The target is the DUF5063 domain-containing protein from Chloroflexota.

Target sequence: MSEWILTPEVANFVDNARRFCEFCEESHTFELGERLLRGAILVANLYSAGLFLPEQAPPEERIQPHVDELTNFPGFDELTLFWQVQDAHEWSAPIVGSLSEAIVGMYRDVKRALIIFDEGYATGNTLLMHQAAWDWQYHMERTWGNHAVDALRGLHSAMNKLHSGQV

Starting binder sequence: SKELYDQVMAVNRINIALGDTVKQFKREDVSDDVLDAQEELSDRLYIIIQEMNNGEKDALRASIAEARELAQKYADALAAFLEEVAQ

Folding the sequences together gives this model.
Amino acid sequence: MSEWILTPEVANFVDNARRFCEFCEESHTFELGERLLRGAILVANLYSAGLFLPEQAPPEERIQPHVDELTNFPGFDELTLFWQVQDAHEWSAPIVGSLSEAIVGMYRDVKRALIIFDEGYATGNTLLMHQAAWDWQYHMERTWGNHAVDALRGLHSAMNKLHSGQV
Amino acid sequence: SKELYDQVMAVNRINIALGDTVKQFKREDVSDDVLDAQEELSDRLYIIIQEMNNGEKDALRASIAEARELAQKYADALAAFLEEVAQ
Repeated sequence: MSEWILTPEVANFVDNARRFCEFCEESHTFELGERLLRGAILVANLYSAGLFLPEQAPPEERIQPHVDELTNFPGFDELTLFWQVQDAHEWSAPIVGSLSEAIVGMYRDVKRALIIFDEGYATGNTLLMHQAAWDWQYHMERTWGNHAVDALRGLHSAMNKLHSGQV
Repeated sequence: SKELYDQVMAVNRINIALGDTVKQFKREDVSDDVLDAQEELSDRLYIIIQEMNNGEKDALRASIAEARELAQKYADALAAFLEEVAQ
């Protein structure tokens, strides 16, 4: 049996990851204003939970399951595009950001590991749960965490435009 | 429209790729031709965002066509700069 143990920090991340992924899958059921607000809360909560993920050694073998496309994801209409900085620590021209690409990109990374975690939990396979926790921690700095920051920037800007009546 | 969104994001990916190369140099070492082309494309992309947000589809199509030309100008300027540096 692996010595890996499900910690409270990982369990909290899993809870937030599930809520975020379910929101993405069900986002079409919310009107634009509520979709923006719920997205902002869930992205912020998941990012916060991610900061507490323990650093650990990677598992020897990893799987990468398929993640189904979000076919019902409604996007954010005219609020989707925004202007953003590519790299906060280096000079560079600003780039076009997409709220939809940020949230969908975040979803894909987070969901992939959630599928792995759920399989490990259901079968008692702690190696799979270990992989999921490692994947989330490792990719936070490299992929989904960047997507989360981009999404929060876009969600904040979009909510401001909606409240000002400029939509 | 998904078609226009996809076209904008295609130009943006080129912008990002060229910018990734430019940022490997100190700003003072990059030629003015590259920096000017980068700024021209950035300015047009900013207009594109406003046109998307305002639903101005005809203006948006024209801006996308211009952005493609500016992206090519930027790529050409960068290629010339990289040849100079390689000497």

Every structure and every outcome described here is computed, with the effect on binding judged from modelled complexes rather than measured in a laboratory.

The first round makes two swaps in the starting design: Met9 to Gln and Ile49 to Val. Met9, on the binder's first helix, packs against the target's Ser98. Ile49, on the second helix, sits among the target's Leu81, Phe82, Trp83 and Val96.

Predicted affinity is lower, so the starting design remains the best design so far. The model no longer settles on a reliable placement for the pair, so new contacts cannot be read. One swap puts a polar side chain where a nonpolar one was and the other trims a nonpolar one, and either could plausibly cost packing.

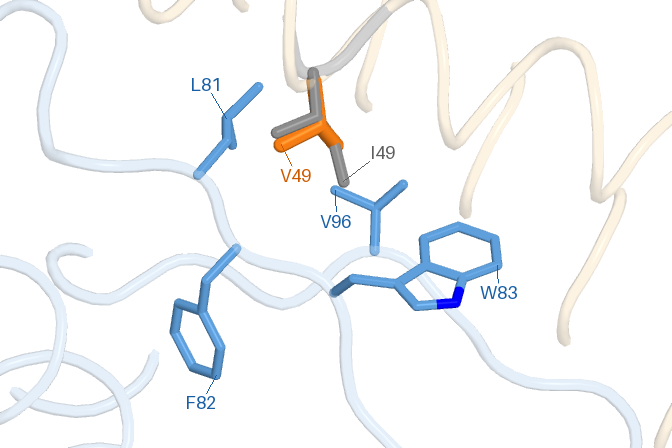
Ile49 to Val beside the target's Leu81, Phe82, Trp83 and Val96, with the old side chain in gray, the new one in orange and the target's residues in blue. Only one of the repeated predictions is pictured each time, with dashes for its possible hydrogen bonds; only those that persist from model to model count as bonds in the text.

The next round returns to the starting design and swaps Met9 to Leu and Asn53 to Phe. Met9 is again the residue against the target's Ser98. Asn53, near the end of the binder's second helix, makes only marginal contact with the target's Glu78, Leu81 and Lys161.

The pair is predicted to impair binding, and neither swap is kept. The modelled complex is too uncertain to show where Leu9 or Phe53 would sit. A large, greasy Phe may suit the mixed, partly charged surroundings of position 53 poorly, but the round does not separate the two swaps.

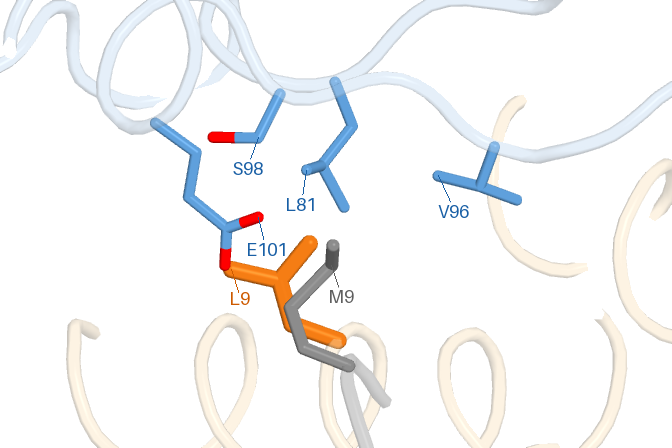
Met9 to Leu, shown with the target's Leu81, Val96, Ser98 and Glu101.

Now the second helix changes at two nonpolar positions: Leu35 to Val and Leu45 to Phe. In the starting design, Leu35 packs on the target's Trp91, while Leu45 packs on the target's Trp83 and Val96.

The modelled interface deteriorates, and the starting design stays in place. Its replacement contacts can't be trusted. All four side chains are nonpolar, so a change of size and shape is the likelier problem, whether at one position or both.

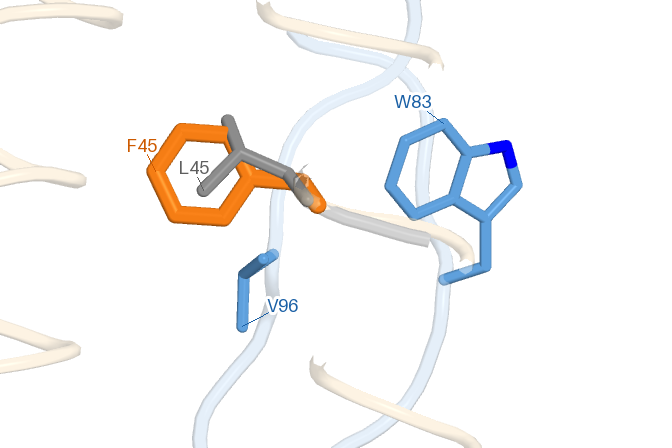
Leu45 to Phe beside the target's Trp83 and Val96.

A single swap follows: Ser42 to Trp. Ser42 is a small residue on the binder's second helix, resting against the target's Trp83.

This is expected to hurt binding, and Ser42 stays. No dependable pose emerges for Trp42. The likely difficulty is bulk, since Trp is far larger than the Ser it replaces.

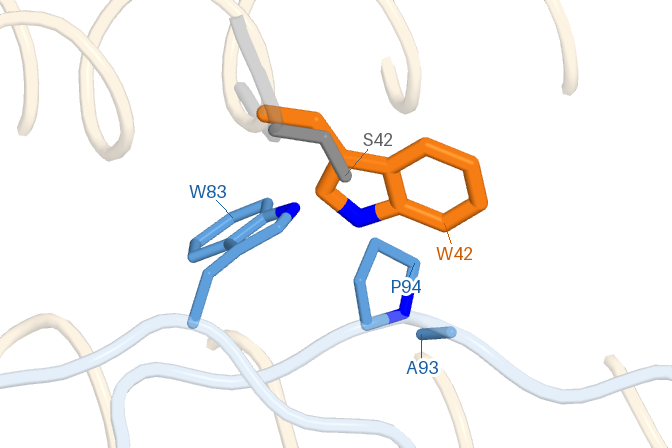
Ser42 to Trp, with the target's Trp83, Ala93 and Pro94.

The following round pairs Lys23 to Gln with Ile49 to Phe. Lys23, on the binder's first helix, forms a salt bridge with the target's Asp87. Ile49 holds its place among the target's Leu81, Phe82, Trp83 and Val96.

Predicted affinity is much lower, and both swaps are dropped. The prediction gives no firm picture of the new contacts. Gln is uncharged and cannot keep the salt bridge, while Phe brings more bulk to position 49; the loss may come from either or both.

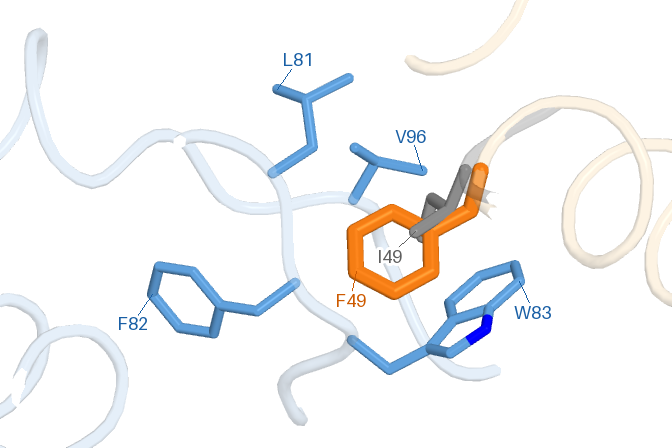
Ile49 to Phe among the target's Leu81, Phe82, Trp83 and Val96.

Still working from the starting design, this round swaps Tyr5 to Phe and Met52 to Val. Tyr5, on the first helix, packs on the target's Leu81 and Ser98 and hydrogen-bonds to the target's Ser98 and Glu101. Met52, on the second helix, packs on the target's Leu81.

The combination is predicted to be harmful, and the starting design is retained. The new arrangement is not predicted with confidence. Phe lacks the hydroxyl that gives Tyr its polar character, and Val is smaller than Met, so both swaps offer a possible reason.

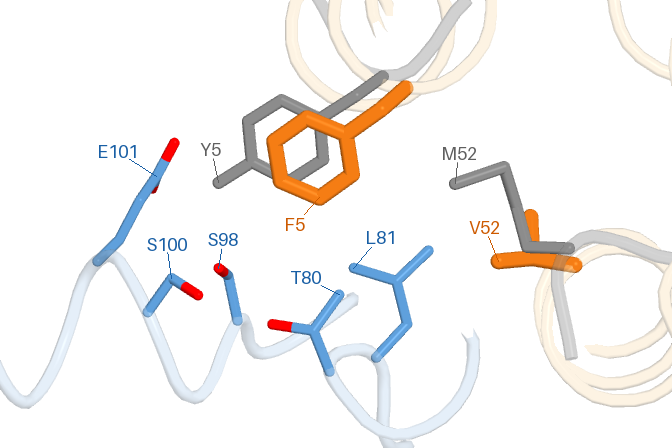
Tyr5 to Phe and Met52 to Val, with the target's Thr80, Leu81, Ser98, Ser100 and Glu101.

Position 52 comes up again, this time alone: Met52 to Phe. The outgoing Met packs on the target's Leu81.

Predicted affinity is much higher, and the design carrying Phe52 becomes the best design so far. Phe52 now packs on both Glu78 and Leu81 of the target. Because this is the only swap, the predicted gain belongs to it. The broader aromatic side chain probably covers more of the nonpolar surface at Leu81.

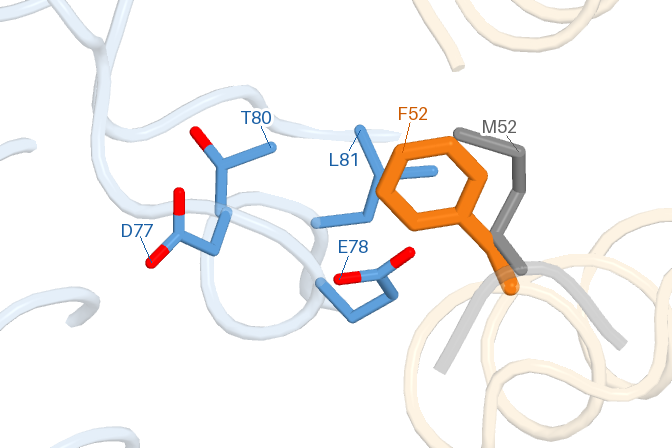
Met52 to Phe, shown with the target's Asp77, Glu78, Thr80 and Leu81.

With Phe52 in place, two neighbors on the second helix change together: Leu45 to Tyr and Tyr46 to Ser. Leu45 packs on the target's Trp83 and Val96, and Tyr46 also packs on Trp83.

The modelled interface deteriorates badly, and the Phe52 design is kept. The complex is no longer placed with any certainty. Tyr adds a polar group at position 45, and Ser removes an aromatic ring at position 46, so support around the target's Trp83 may suffer, though the separate contributions are unknown.

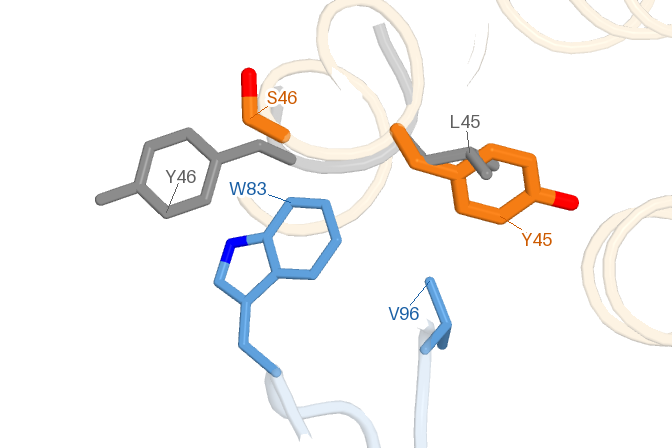
Leu45 to Tyr and Tyr46 to Ser beside the target's Trp83 and Val96.

Ser42 to Trp now returns as a lone swap, in the Phe52 design. As before, Ser42 rests on the target's Trp83.

Again the swap is predicted to impair binding, and it is not carried forward. This time the pose is readable: Trp42 packs on the target's Trp83, Ala93 and Pro94, and the binder's Asn15 gains a hydrogen bond to the backbone of Pro94. The binder's Gln38, however, loses its packing on Ala93. Extra contacts evidently don't guarantee a better prediction; the large side chain may be displacing neighbors that already fit.

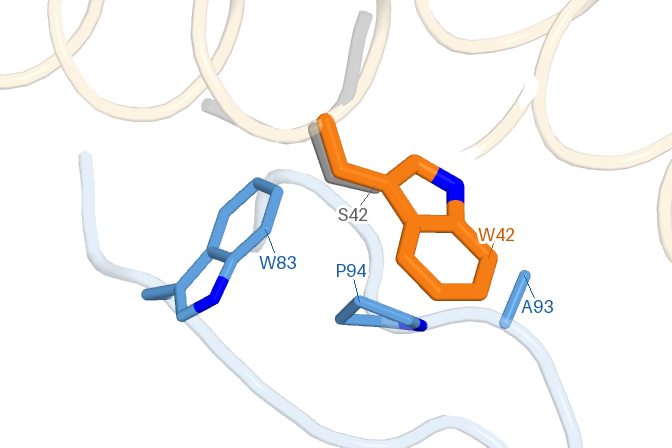
Ser42 to Trp in the Phe52 design, with the target's Trp83, Ala93 and Pro94.

The next two swaps are Glu39 to Gln and Asn54 to Ser, both on the second helix. Neither original residue has a lasting contact with the target.

Together they are predicted to improve binding, and both enter the best design so far. The new residues do not touch the target steadily either. Instead, the binder's Asn53 gains a hydrogen bond to the backbone of the target's Glu78 and packs on Lys161. A small adjustment next door could account for this, but the contacts don't show which swap matters.

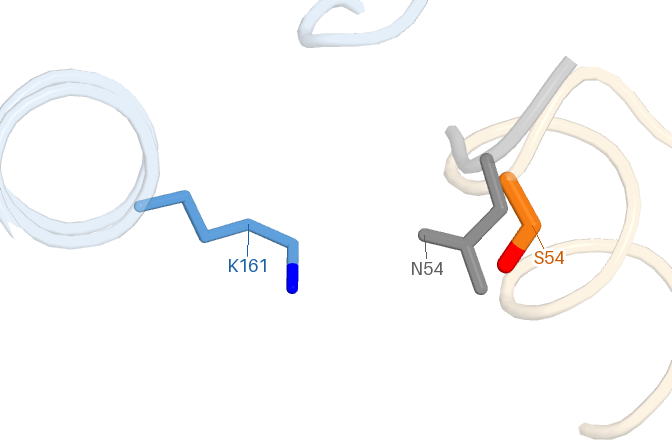
Asn54 to Ser, shown with the target's Lys161.

On this updated design, Asn15 becomes Gln and Phe52 becomes Tyr. Asn15, on the first helix, only grazes the target's Pro94 and Ile95. Phe52 packs on the target's Glu78 and Leu81.

Predicted affinity is lower, so Asn15 and Phe52 stay. Gln15 keeps the same marginal contacts, while Tyr52 retains Leu81 but not Glu78. Elsewhere, the binder's Tyr5 loses its packing on Thr80 and Asn53 loses its packing on Lys161. These losses fit a weaker interface, but with two swaps made together they cannot be assigned to either one.

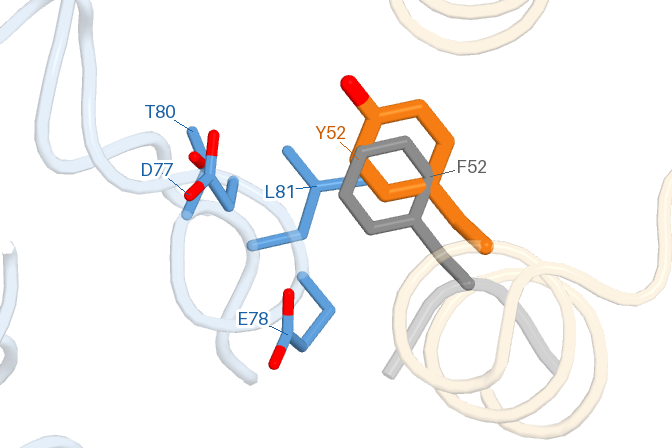
Phe52 to Tyr beside the target's Asp77, Glu78, Thr80 and Leu81.

Three swaps arrive together here: Ile49 to Thr, Ser54 back to Asn, and Glu69 to Lys on the third helix. Ile49 packs on the target's Leu81, Phe82, Trp83 and Val96, whereas Ser54 and Glu69 have no steady contact with the target.

The trio is expected to help, and all three swaps are carried forward. Thr49 packs only on Leu81 and Phe82, Asn54 grazes Lys161, and Lys69 stays clear of the target. The binder's Ser42 also loses its packing on Trp83. With fewer contacts in view, the contacts don't explain the gain, and no single swap can claim it.

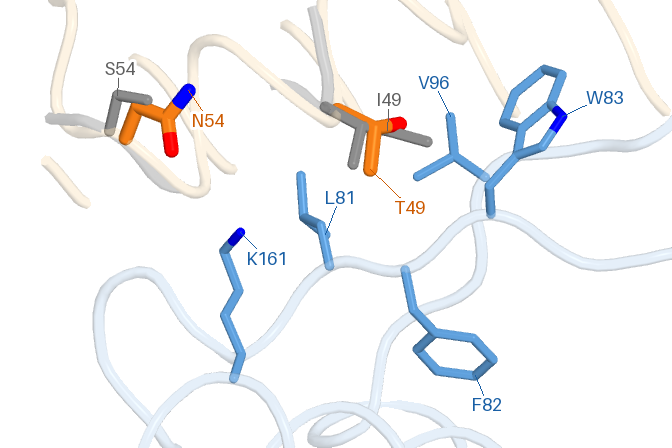
Ile49 to Thr and Ser54 to Asn, with the target's Leu81, Phe82, Trp83, Val96 and Lys161.

Next comes Arg68 to Gln, a single swap on the third helix. Arg68 makes no steady contact with the target.

The swap is predicted to be harmless, with binding essentially unchanged, and the best design so far keeps Arg68. Gln68 doesn't touch the target either. The model does lose a salt bridge between the binder's Arg13 and the target's Glu101, yet this brings no clear predicted penalty.

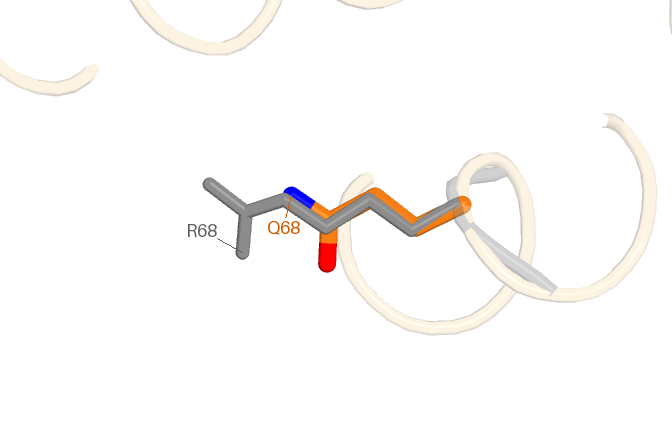
Arg68 to Gln, with no target residue close enough to be drawn.

This round changes three Asn residues: Asn12 to Gln, Asn15 to Lys and Asn53 to Phe. Asn12, on the first helix, packs on the target's Val96 and hydrogen-bonds to its backbone. Asn15 grazes Pro94 and Ile95. Asn53 now hydrogen-bonds to the backbone of the target's Glu78 and Leu81 and packs on Lys161.

The set is predicted to be strongly harmful, and none of it is kept. No trustworthy pose remains to reveal the new contacts. Phe53 cannot supply the side-chain hydrogen bonds Asn53 made, which is one plausible cost among three simultaneous changes.

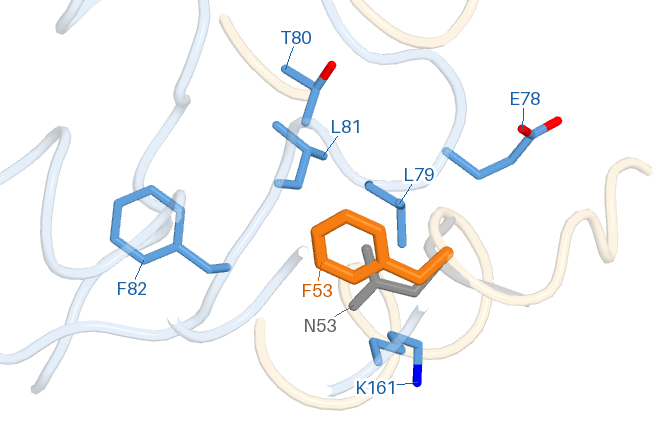
Asn53 to Phe, with the variant laid onto the earlier design's pose, near the target's Glu78, Leu79, Thr80, Leu81, Phe82 and Lys161.

Another three-part round swaps Tyr5 to Lys, Ile16 to Ala and Asn53 to Met. Tyr5 packs on the target's Thr80, Leu81 and Ser98 and hydrogen-bonds to Ser98. Ile16, on the first helix, packs on Ile95. Asn53 has the same contacts as in the previous round.

Predicted affinity falls sharply, and the earlier residues remain. Lys5 forms a salt bridge with the target's Glu101, Ala16 makes a backbone hydrogen bond to Gln86, and Met53 keeps only the packing on Lys161. The binder's Met9 picks up packing on Val96 and Glu101. These gains don't offset whatever is lost, perhaps the nonpolar and aromatic surface of Ile16 and Tyr5 along with Asn53's hydrogen bonds.

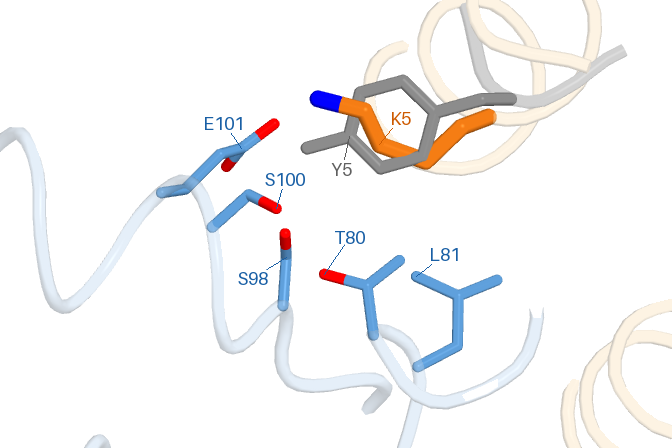
Tyr5 to Lys, shown with the target's Thr80, Leu81, Ser98, Ser100 and Glu101.

Arg68 to Gln reappears, now joined by Glu83 to Ala, also on the third helix. Neither original residue steadily touches the target.

Predicted affinity is about the same, and the best design so far does not change. Both new residues remain out of contact. The binder's Lys23 gains packing and a salt bridge with the target's Glu90, but that addition brings no clear predicted benefit.

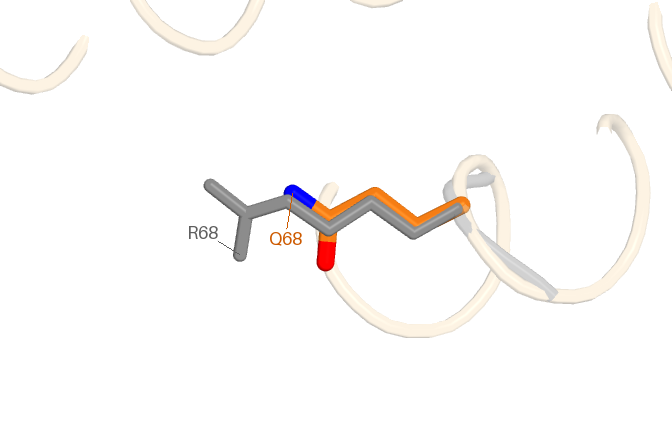
Arg68 to Gln in the paired round, with no target residue close enough to be drawn.

The last round tests Phe52 to Tyr by itself. Phe52 packs on the target's Glu78 and Leu81.

The modelled interface neither improves nor deteriorates appreciably, and Phe52 is retained. Tyr52 packs on the same two target residues. Both side chains are aromatic and similar in size, which probably explains why they are nearly interchangeable here.

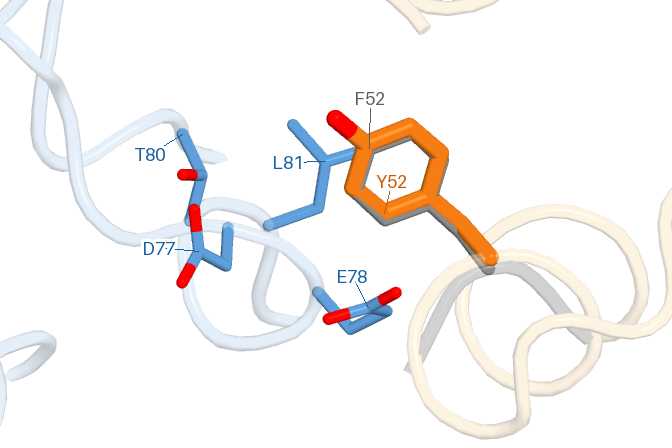
Phe52 to Tyr as a lone swap, with the target's Asp77, Glu78, Thr80 and Leu81.

The overall best is therefore the design that emerged from the round with Thr49, Asn54 and Lys69. It differs from the start by Glu39 to Gln, Ile49 to Thr, Met52 to Phe and Glu69 to Lys, and its predicted affinity is much higher than the starting design's.

Final binder sequence: SKELYDQVMAVNRINIALGDTVKQFKREDVSDDVLDAQQELSDRLYIITQEFNNGEKDALRASIAEARKLAQKYADALAAFLEEVAQ

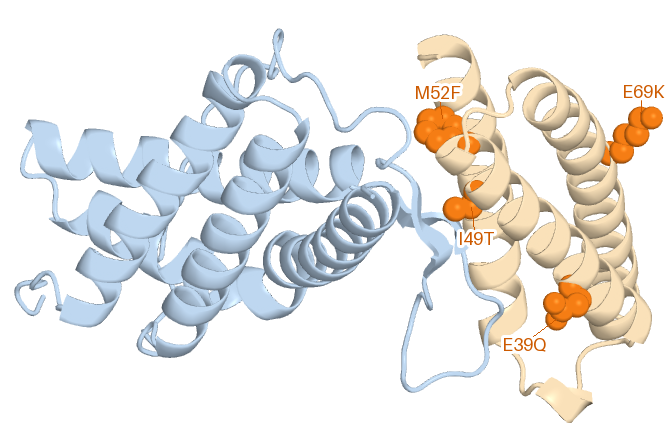
The whole final complex, with the target in pale blue, the binder in pale orange and the side chains that differ from the start as orange spheres.

Taken together, the predictions favor a binder that lays two helices, and the loop between them, against this target. The clearest lesson is at binder position 52, where an aromatic side chain suits the target's Leu81 and Glu78: Phe is far better than Met in the model, and Tyr alone does about as well as Phe. Position 42 favors a small residue, since Trp is predicted to hurt both times it is tried alone.

Other lessons are less certain because the swaps came in groups. Position 53 appears to favor Asn, which can bond to the target's backbone at Glu78 and Leu81 while packing on Lys161; every set containing Phe or Met there does worse. Tyr5, with both an aromatic ring and a polar group, looks worth keeping beside Leu81 and Ser98, as does Asn12 beside Val96. Nonpolar Leu35, Leu45 and Ile16, together with aromatic Tyr46, appear to suit the surface formed by Trp91, Trp83, Val96 and Ile95. Met9 also seems best left alone. Position 49 is subtler: Thr belongs to a successful set, while Val and Phe appear only in unsuccessful ones.

The predictions advise against forcing bulk into position 42, or giving up Asn53's polar contacts for greasy ones. They also caution against counting contacts as proof of improvement. Away from the interface, Arg68 to Gln makes little predicted difference, but the round with Glu39 and Asn54 shows that swaps without steady target contact can still accompany a gain.